# Changes to a minibinder against a YhcG N-terminal domain-containing protein

The target was a YhcG N-terminal domain-containing protein.

Target sequence: MTGLNKHIDTFYSKILELLKTAHKTVLQSVNTTMFITYFEIGRLIVEEEQKGEEKAKYGQNLINDLSKRLSDEFGKGFSSTNLKQMRSFYLVYMSIRLNNKIKQLYCHSCECRNPFVYI

Starting binder sequence: SLYELLRELADPFKPMLEMLKDFFSEEDDDEEEEDYRSSAPTQLYELLQRYLDQSDDGSSEEEIQAYLDAIVSSFDEMMASNA

This is the structural model for those sequences.
């Protein structure tokens, strides 16, 4: 009697834990996917702005127009401020990557301790 | 300057994490968001914060560069595994 109730409760608990774990995994995956998507939006904004470098107006209108379109489609979360943060994150990240690449180039070329390498 | 790059990354990183909360938190009213904290972007931000806490503008360039390398490697792994 008591042992049967314990077996059924254990069965239900296993199923509940399985569903909670699945929900957690999905949320973590969606969180990761959307963060990467925001990074890629930042990239696309920067690349599009670079196509119109000679036209500063193009860049200013781009984010405002994009914000309006995305807000119409998805609701809140795509304000101009938020899009500017995505752009800023991409720019800083790429500055870090450029710095890392330059350091690796000099270290590989000069061995850092090797006087034979042209710098 | 390298410390400044590390710090400058954190500035937009935090708002981008907050955007995730805004985008997905409408499922429930607000109080049980415990499991978002263990996601890869949040863990990466926490790592960045630890590096900032362990360093300052007087830290050696080698130390800061190692932190930058670790952050970039972790982010690239996150992007590759999600592709």
């Amino acid at each position: 009697m008591t042992g049967l109730n314990k077996h059924i409760d254990t069965f239900y608990s296993k199923i509940l834990e399985l569903l909670k774990t699945a929900h957690k995994t999905v949320l973590q995956s969606v969180n990761t996917t959307m963060f990467i998507t925001y990074f890629e939006i930042g990239r696309l904004i920067v690349e599009e702005e670079q196509k119109g470098e000679e036209k500063a107006k193009y860049g200013q209108n781009l984010i405002n127009d994009l914000s309006k379109r995305l807000s119409d489609e998805f609701g809140k979360g795509f304000s101009s401020t938020n899009l500017k943060q995505m752009r800023s994150f991409y720019l800083v990240y790429m500055s870090i990557r450029l710095n890392n690449k330059i350091k690796q180039l000099y270290c590989h070329s000069c061995e850092c301790r090797n006087p034979f390498v042209y710098i | 300057s390298l410390y400044e790059l590390l710090r400058e990354l954190a500035d937009p990183f935090k708002p981008m994490l907050e955007m995730l909360k805004d985008f997905f938190s409408e499922e429930d009213d607000d109080e049980e968001e415990e499991d978002y904290r263990s996601s890869a972007p949040t863990q990466l931000y926490e790592l960045l914060q630890r590096y900032l806490d362990q360093s300052d503008d007087g830290s050696s360039e080698e130390e800061i560069q190692a932190y930058l390398d670790a952050i970039v490697s972790s982010f690239d792994e996150m992007m590759a595994s999600n592709a």

All structures and binding outcomes here are computed predictions, and none was measured experimentally.

Step 1. D11E/L68R/N82D ranked far worse than the starting design, which remained the template. The variant could not be placed reliably. In the template, binder D11 on helix 1 only grazed target Q85. On helix 4, binder L68 lay against target I96, while binder N82 hydrogen-bonded to target T33 and touched I36. Introducing charge beside these isoleucines may have been costly.

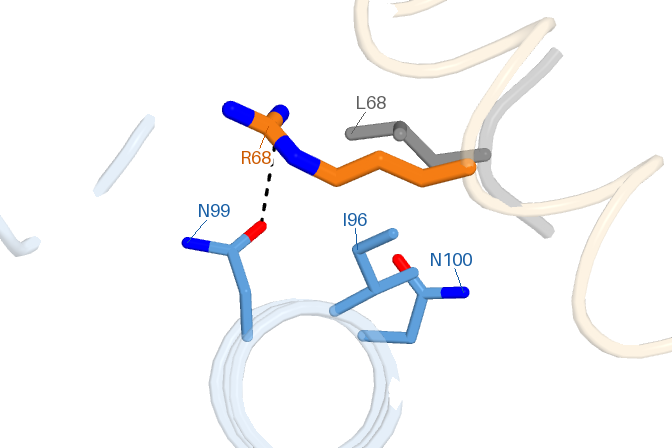
L68R near target I96, N99 and N100, with the old side chain in gray, the new one in orange and target residues in blue. In every panel, a dashed line is a polar contact in that particular model; some don't hold up in repeat predictions, and the text doesn't count them.

Step 2. E8D/P12L/D76Q ranked level with the template and was not kept. On helix 1, binder D8 still touched target V92, and L12 added V92 to the proline's contacts with S88 and F89. On helix 4, binder Q76 gave up a hydrogen bond to target Y93 and a salt bridge to R97. Either these bonds mattered little or the extra nonpolar contact offset their loss.

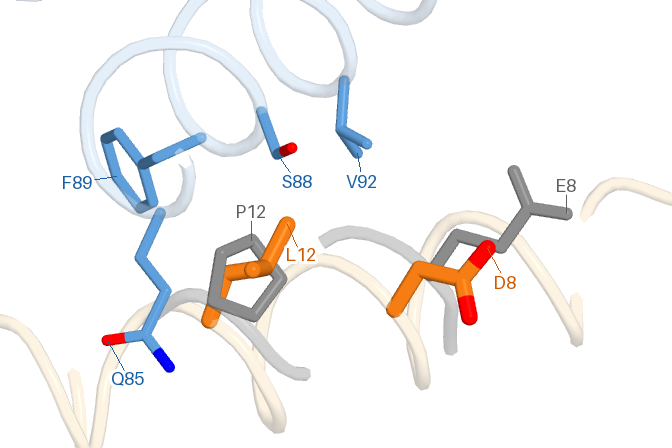
P12L and E8D with target Q85, S88, F89 and V92.

Step 3. With E8A/S39N/P41V, predicted affinity was far lower. Binder E8 had touched target V92, the loop residue S39 had met Q28 and N31, and P41 in helix 3 had rested on T32 and F35. Replacing proline may have disturbed the local backbone, but no dependable binding geometry emerged to test that idea.

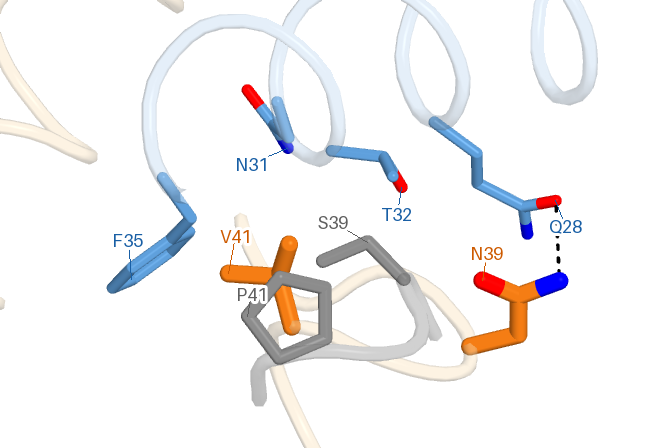
P41V and S39N with target Q28, N31, T32 and F35.

Step 4. F13Y/D69Y/F75V ranked far lower. On helix 1, binder Y13 preserved the contacts with target F35 and F89. On helix 4, binder Y69 traded a hydrogen bond to target N100 for contact with Y106. Binder F75 had nestled among target F35, F39, F89 and Y93, whereas valine reached only F39 and Y93, probably leaving this aromatic pocket underfilled.

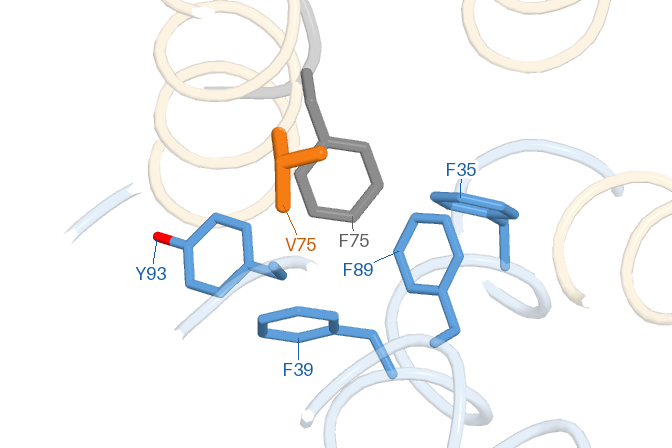
F75V among target F35, F39, F89 and Y93.

Step 5. L9M/M19T/F75L also ranked far worse, and its placement was uncertain. In the template's helix 1, L9 had touched target F89, V92, Y93 and I96, and M19 had spanned target Y38, N82, Q85 and M86. Threonine lacks methionine's reach, and leucine at binder position 75 lacks a flat ring, so fit may have suffered at several sites.

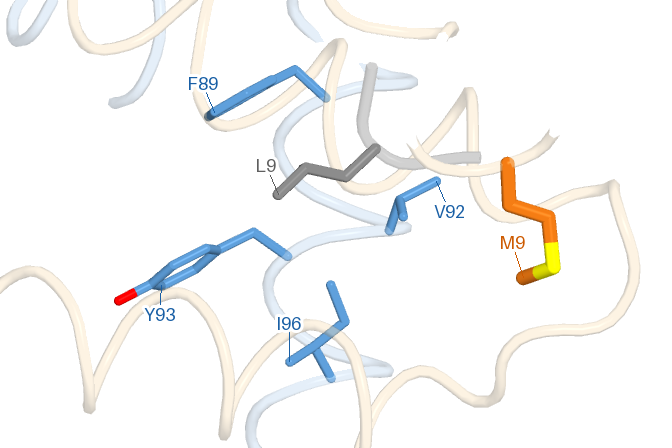
L9M, laid onto the template's pose, with target F89, V92, Y93 and I96.

Step 6. Predicted affinity was much lower for F13Y/D35E/F75Y. Binder D35 in helix 2 had touched target K24 and made a backbone hydrogen bond to Q28. The two binder phenylalanines had shared target F35 and F89, where added hydroxyls might be buried without partners. The model found no convincing arrangement, so this remained conjecture.

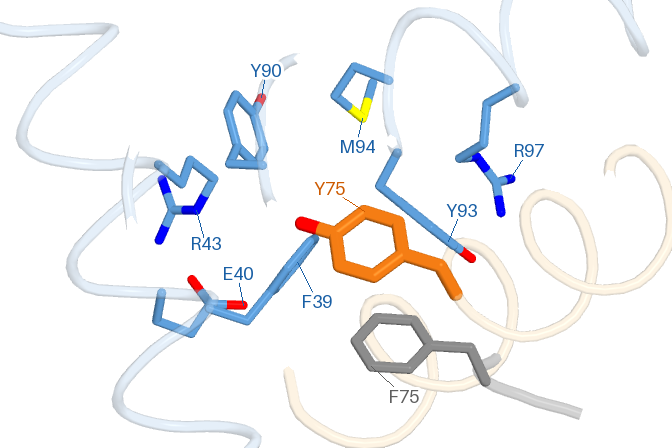
F75Y, laid onto the template's pose, with target F39, E40, R43, Y90, Y93, M94 and R97.

Step 7. R37I/T42V/M79R ranked higher and became the template. In the binder loop, I37 reached target L27 and Q28, where arginine had made no lasting contact. Position 42 in helix 3 stayed clear of the target. On helix 4, binder R79 retained methionine's contacts with target I36 and F39 and added a salt bridge to E40 and a hydrogen bond to Y93. Arginine's hydrocarbon stem and charged tip suit such a mixed surface, although its share of the gain was not isolated.

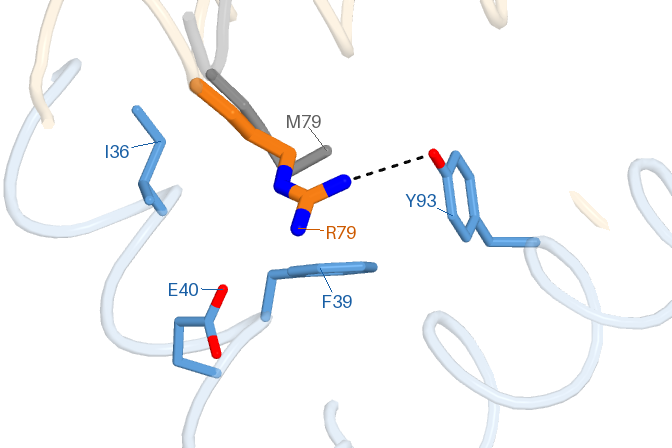
M79R with target I36, F39, E40 and Y93.

Step 8. F24N/L48T/Q65M left the ranking about the same, and the template stood. On helix 1, binder N24 replaced the ring's contacts with target V30 and N31 by a hydrogen bond to N31. On helix 4, binder M65 lay along target N99, N100 and K103 instead of hydrogen-bonding to the asparagines. Position 48 in helix 3 made no steady contact either way. These sites appeared to accept either polar or nonpolar residues.

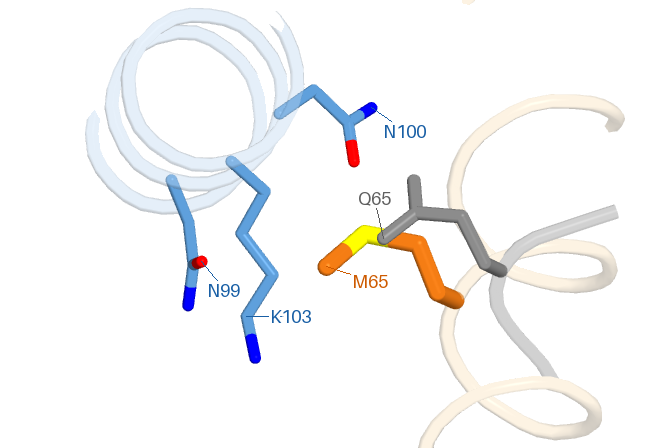
Q65M with target N99, N100 and K103.

Step 9. M19N/E61W/R79L ranked lower. Binder N19 hydrogen-bonded to target Y38, N82 and the G77 backbone, but no longer covered Q85 and M86. Binder L79 held target I36 and F39 without arginine's polar bonds, and W61 on helix 4 lost glutamate's faint contact with target K103. The new hydrogen bonds apparently did not repay these losses.

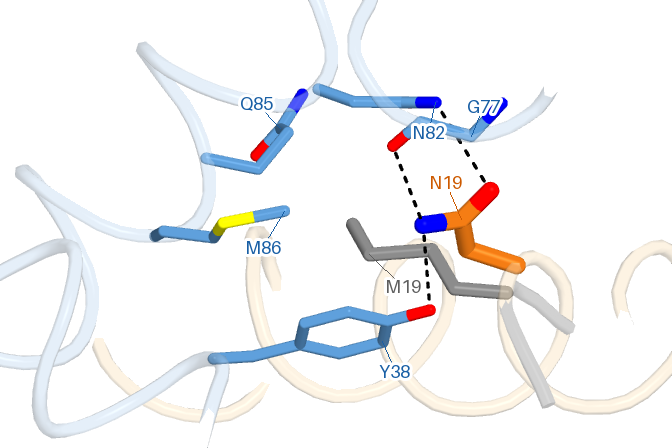
M19N with target Y38, G77, N82, Q85 and M86.

Step 10. A40M/V72A/R79K gave a far lower predicted affinity, with no trustworthy complex. Binder A40 in helix 3 had only brushed target T32, while V72 in helix 4 had sat against Y93, I96 and R97. Alanine there could leave a gap, and methionine at 40 could crowd its surroundings. Keeping a positive charge at binder position 79 was not enough to preserve the ranking.

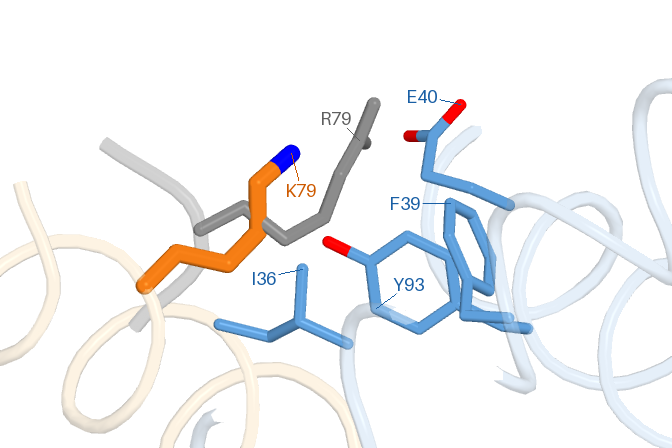
R79K with target I36, F39, E40 and Y93.

Step 11. F13Y/Q65N/F75Y ranked far below the template and could not be positioned with confidence. Shortening binder Q65 may have broken its hydrogen bonds to target N99 and N100. However, the recurrence of both tyrosines from step 6 suggested that target F35, F89 and their neighbours tolerated at least one of the hydroxyls poorly.

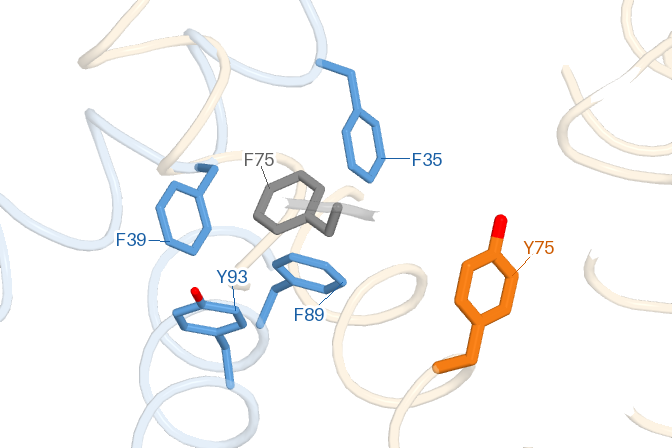
F75Y, laid onto the template's pose, with target F35, F39, F89 and Y93.

Step 12. For P12F/F24Y/R79E, predicted affinity was lower. Binder F12 exchanged contact with target Q85 for V92, and Y24 added a hydrogen bond to target N31. Binder E79 formed a salt bridge with target R97, but left I36 and F39 and brought its negative charge close to E40. That repulsion and the lost packing were plausible causes.

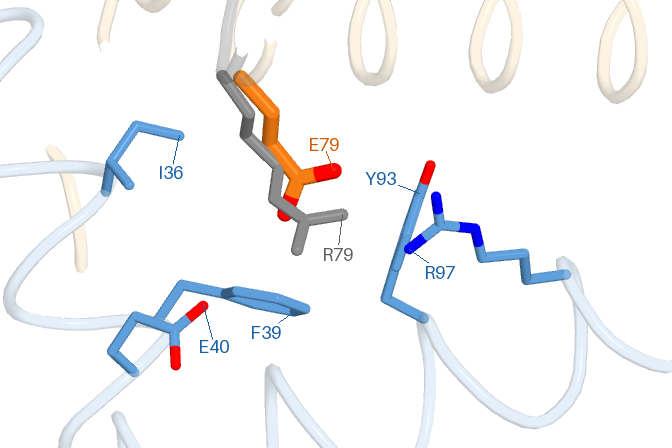
R79E with target I36, F39, E40, Y93 and R97.

Step 13. P12A/A40S/D69V ranked better and was carried forward as the template. Binder A12 touched target F89 and V92 in place of proline's Q85, S88 and F89, while nearby binder M16 gained target F39 and M86. Alanine may have let helix 1 settle more closely. Binder V69 swapped a hydrogen bond to target N100 for nonpolar contact with I102 and L105, another possible source of the gain. Binder S40, like alanine, merely skimmed target T32.

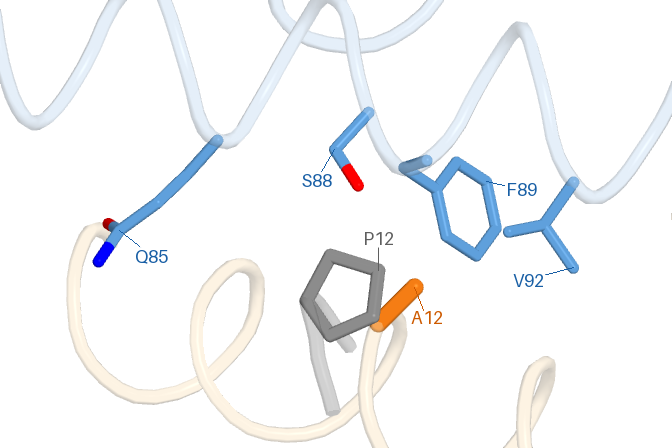
P12A with target Q85, S88, F89 and V92.

Step 14. Y36F/S40A/R79M made no appreciable difference to predicted affinity and was not adopted. On helix 2, binder F36 left target L27 and only grazed N31, while position 40 remained marginal. Binder M79 kept target I36 and F39 but gave up the bonds to E40 and Y93. Those bonds therefore seemed dispensable here, which cautioned against crediting step 7 to arginine alone.

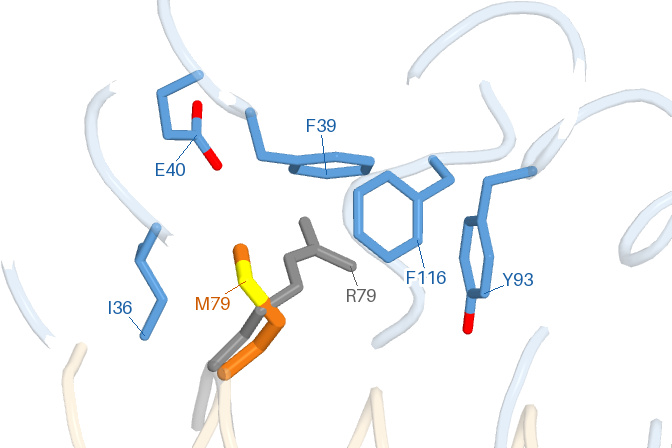
R79M with target I36, F39, E40, Y93 and F116.

Step 15. F13M/F23E/E34L ranked much worse. Binder M13 still reached target F35 and F89, though without a ring. On helix 1, binder E23 lost phenylalanine's contact with target M34 and scarcely met Y38. Position 34 in the binder's helix 2 had no steady partner before or after. Removing aromatic surface and placing charge by a nonpolar patch were likely, but inseparable, costs.

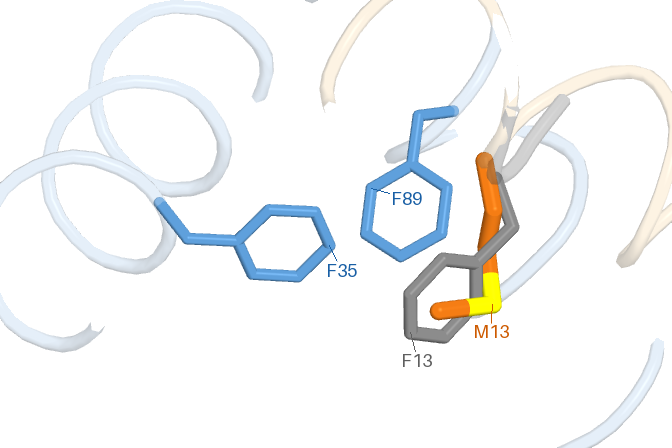
F13M with target F35 and F89.

Step 16. F13W/F24H/E61W ranked about equally with the template, which was retained. Binder W13 maintained contact with target F35 and F89, suggesting room for a larger ring. Binder H24 touched target V30 and hydrogen-bonded to N31. Binder W61 stayed against target K101 without glutamate's salt bridge, so that charge pair did not appear essential.

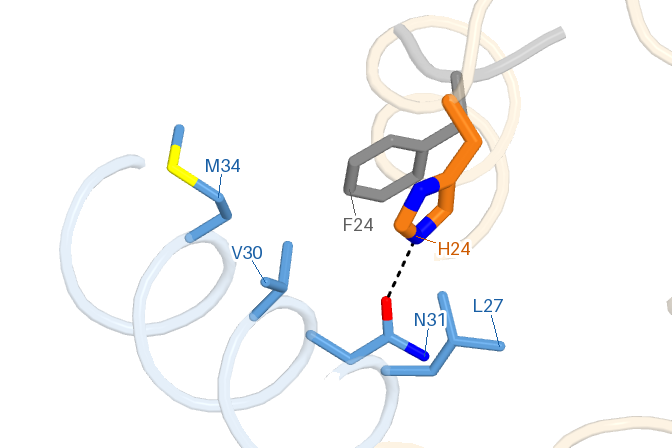
F24H with target L27, V30, N31 and M34.

Step 17. A12V/M16Y/S39Q lowered predicted affinity. Binder V12 added contact with target S88. Binder Y16 kept methionine's partners, target F35, Y38, F39, M86 and F89, and hydrogen-bonded to the backbone of F35 and F39. In the loop, binder Q39 lost target Q28 and N31. That loss, or strain from a rigid ring replacing flexible methionine, may have outweighed the additions.

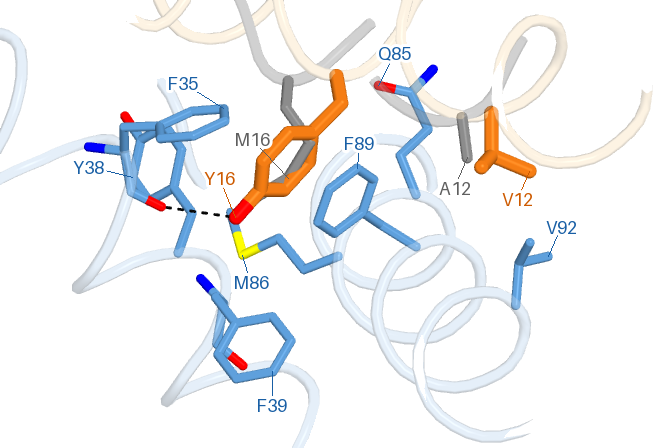
M16Y and A12V with target F35, Y38, F39, Q85, M86, F89 and V92.

Step 18. A12S/L68M/F75Q ranked far lower. The binder shifted on the target, with S12 retaining target F89 but not V92, and M68 moving from target I96 and I102 to L91 and S95. Binder Q75 made no lasting contact. A polar amide was probably a poor occupant of the aromatic pocket, and losing that anchor could explain the movement.

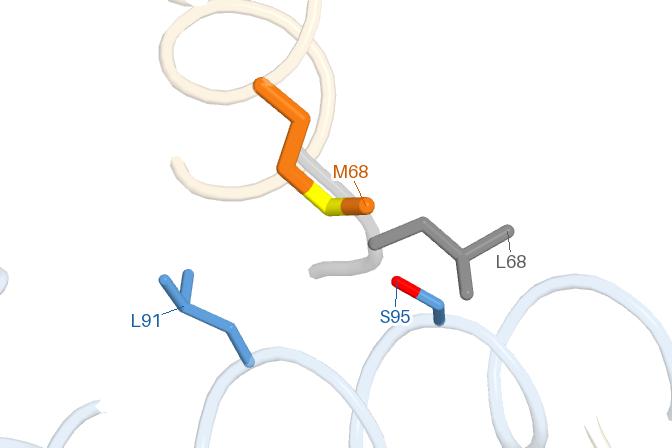
L68M with target L91 and S95, the old binder laid onto the new pose.

The best design was the template from step 13, carrying P12A/R37I/A40S/T42V/D69V/M79R. It ranked higher than the starting design, and its interface was predicted with confidence.

Final binder sequence: SLYELLRELADAFKPMLEMLKDFFSEEDDDEEEEDYISSSPVQLYELLQRYLDQSDDGSSEEEIQAYLVAIVSSFDEMRASNA

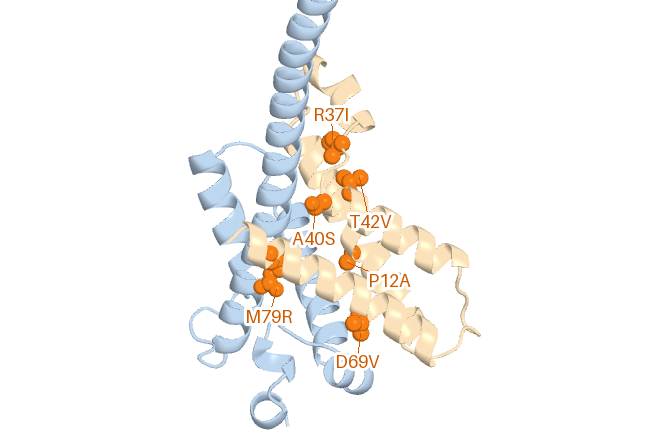
The final complex, with the target in pale blue, the binder in pale orange and side chains that differ from the start as orange spheres.

The predictions favor a binder that covers target F35, Y38, F39, F89 and Y93 with nonpolar side chains from helices 1 and 4. Binder F75 appears central: every variant replacing it ranked far worse, although each carried other changes. Phenylalanine or tryptophan suits binder position 13, methionines suit 16 and 19, and F23 covers target M34. Aliphatic residues at binder 9, 68, 69 and 72 match the patch formed by target V92, I96, I102 and L105. Alanine is favored at binder 12, and arginine or methionine at 79, lying along target I36 and F39. Binder positions 24, 61 and 65 appear permissive.

The predictions argue against shrinking the core side chains, adding polar groups to the aromatic pocket, placing an acid beside target E40, or disturbing binder S39 and P41. They also give little reason to trade nonpolar fit for extra hydrogen bonds.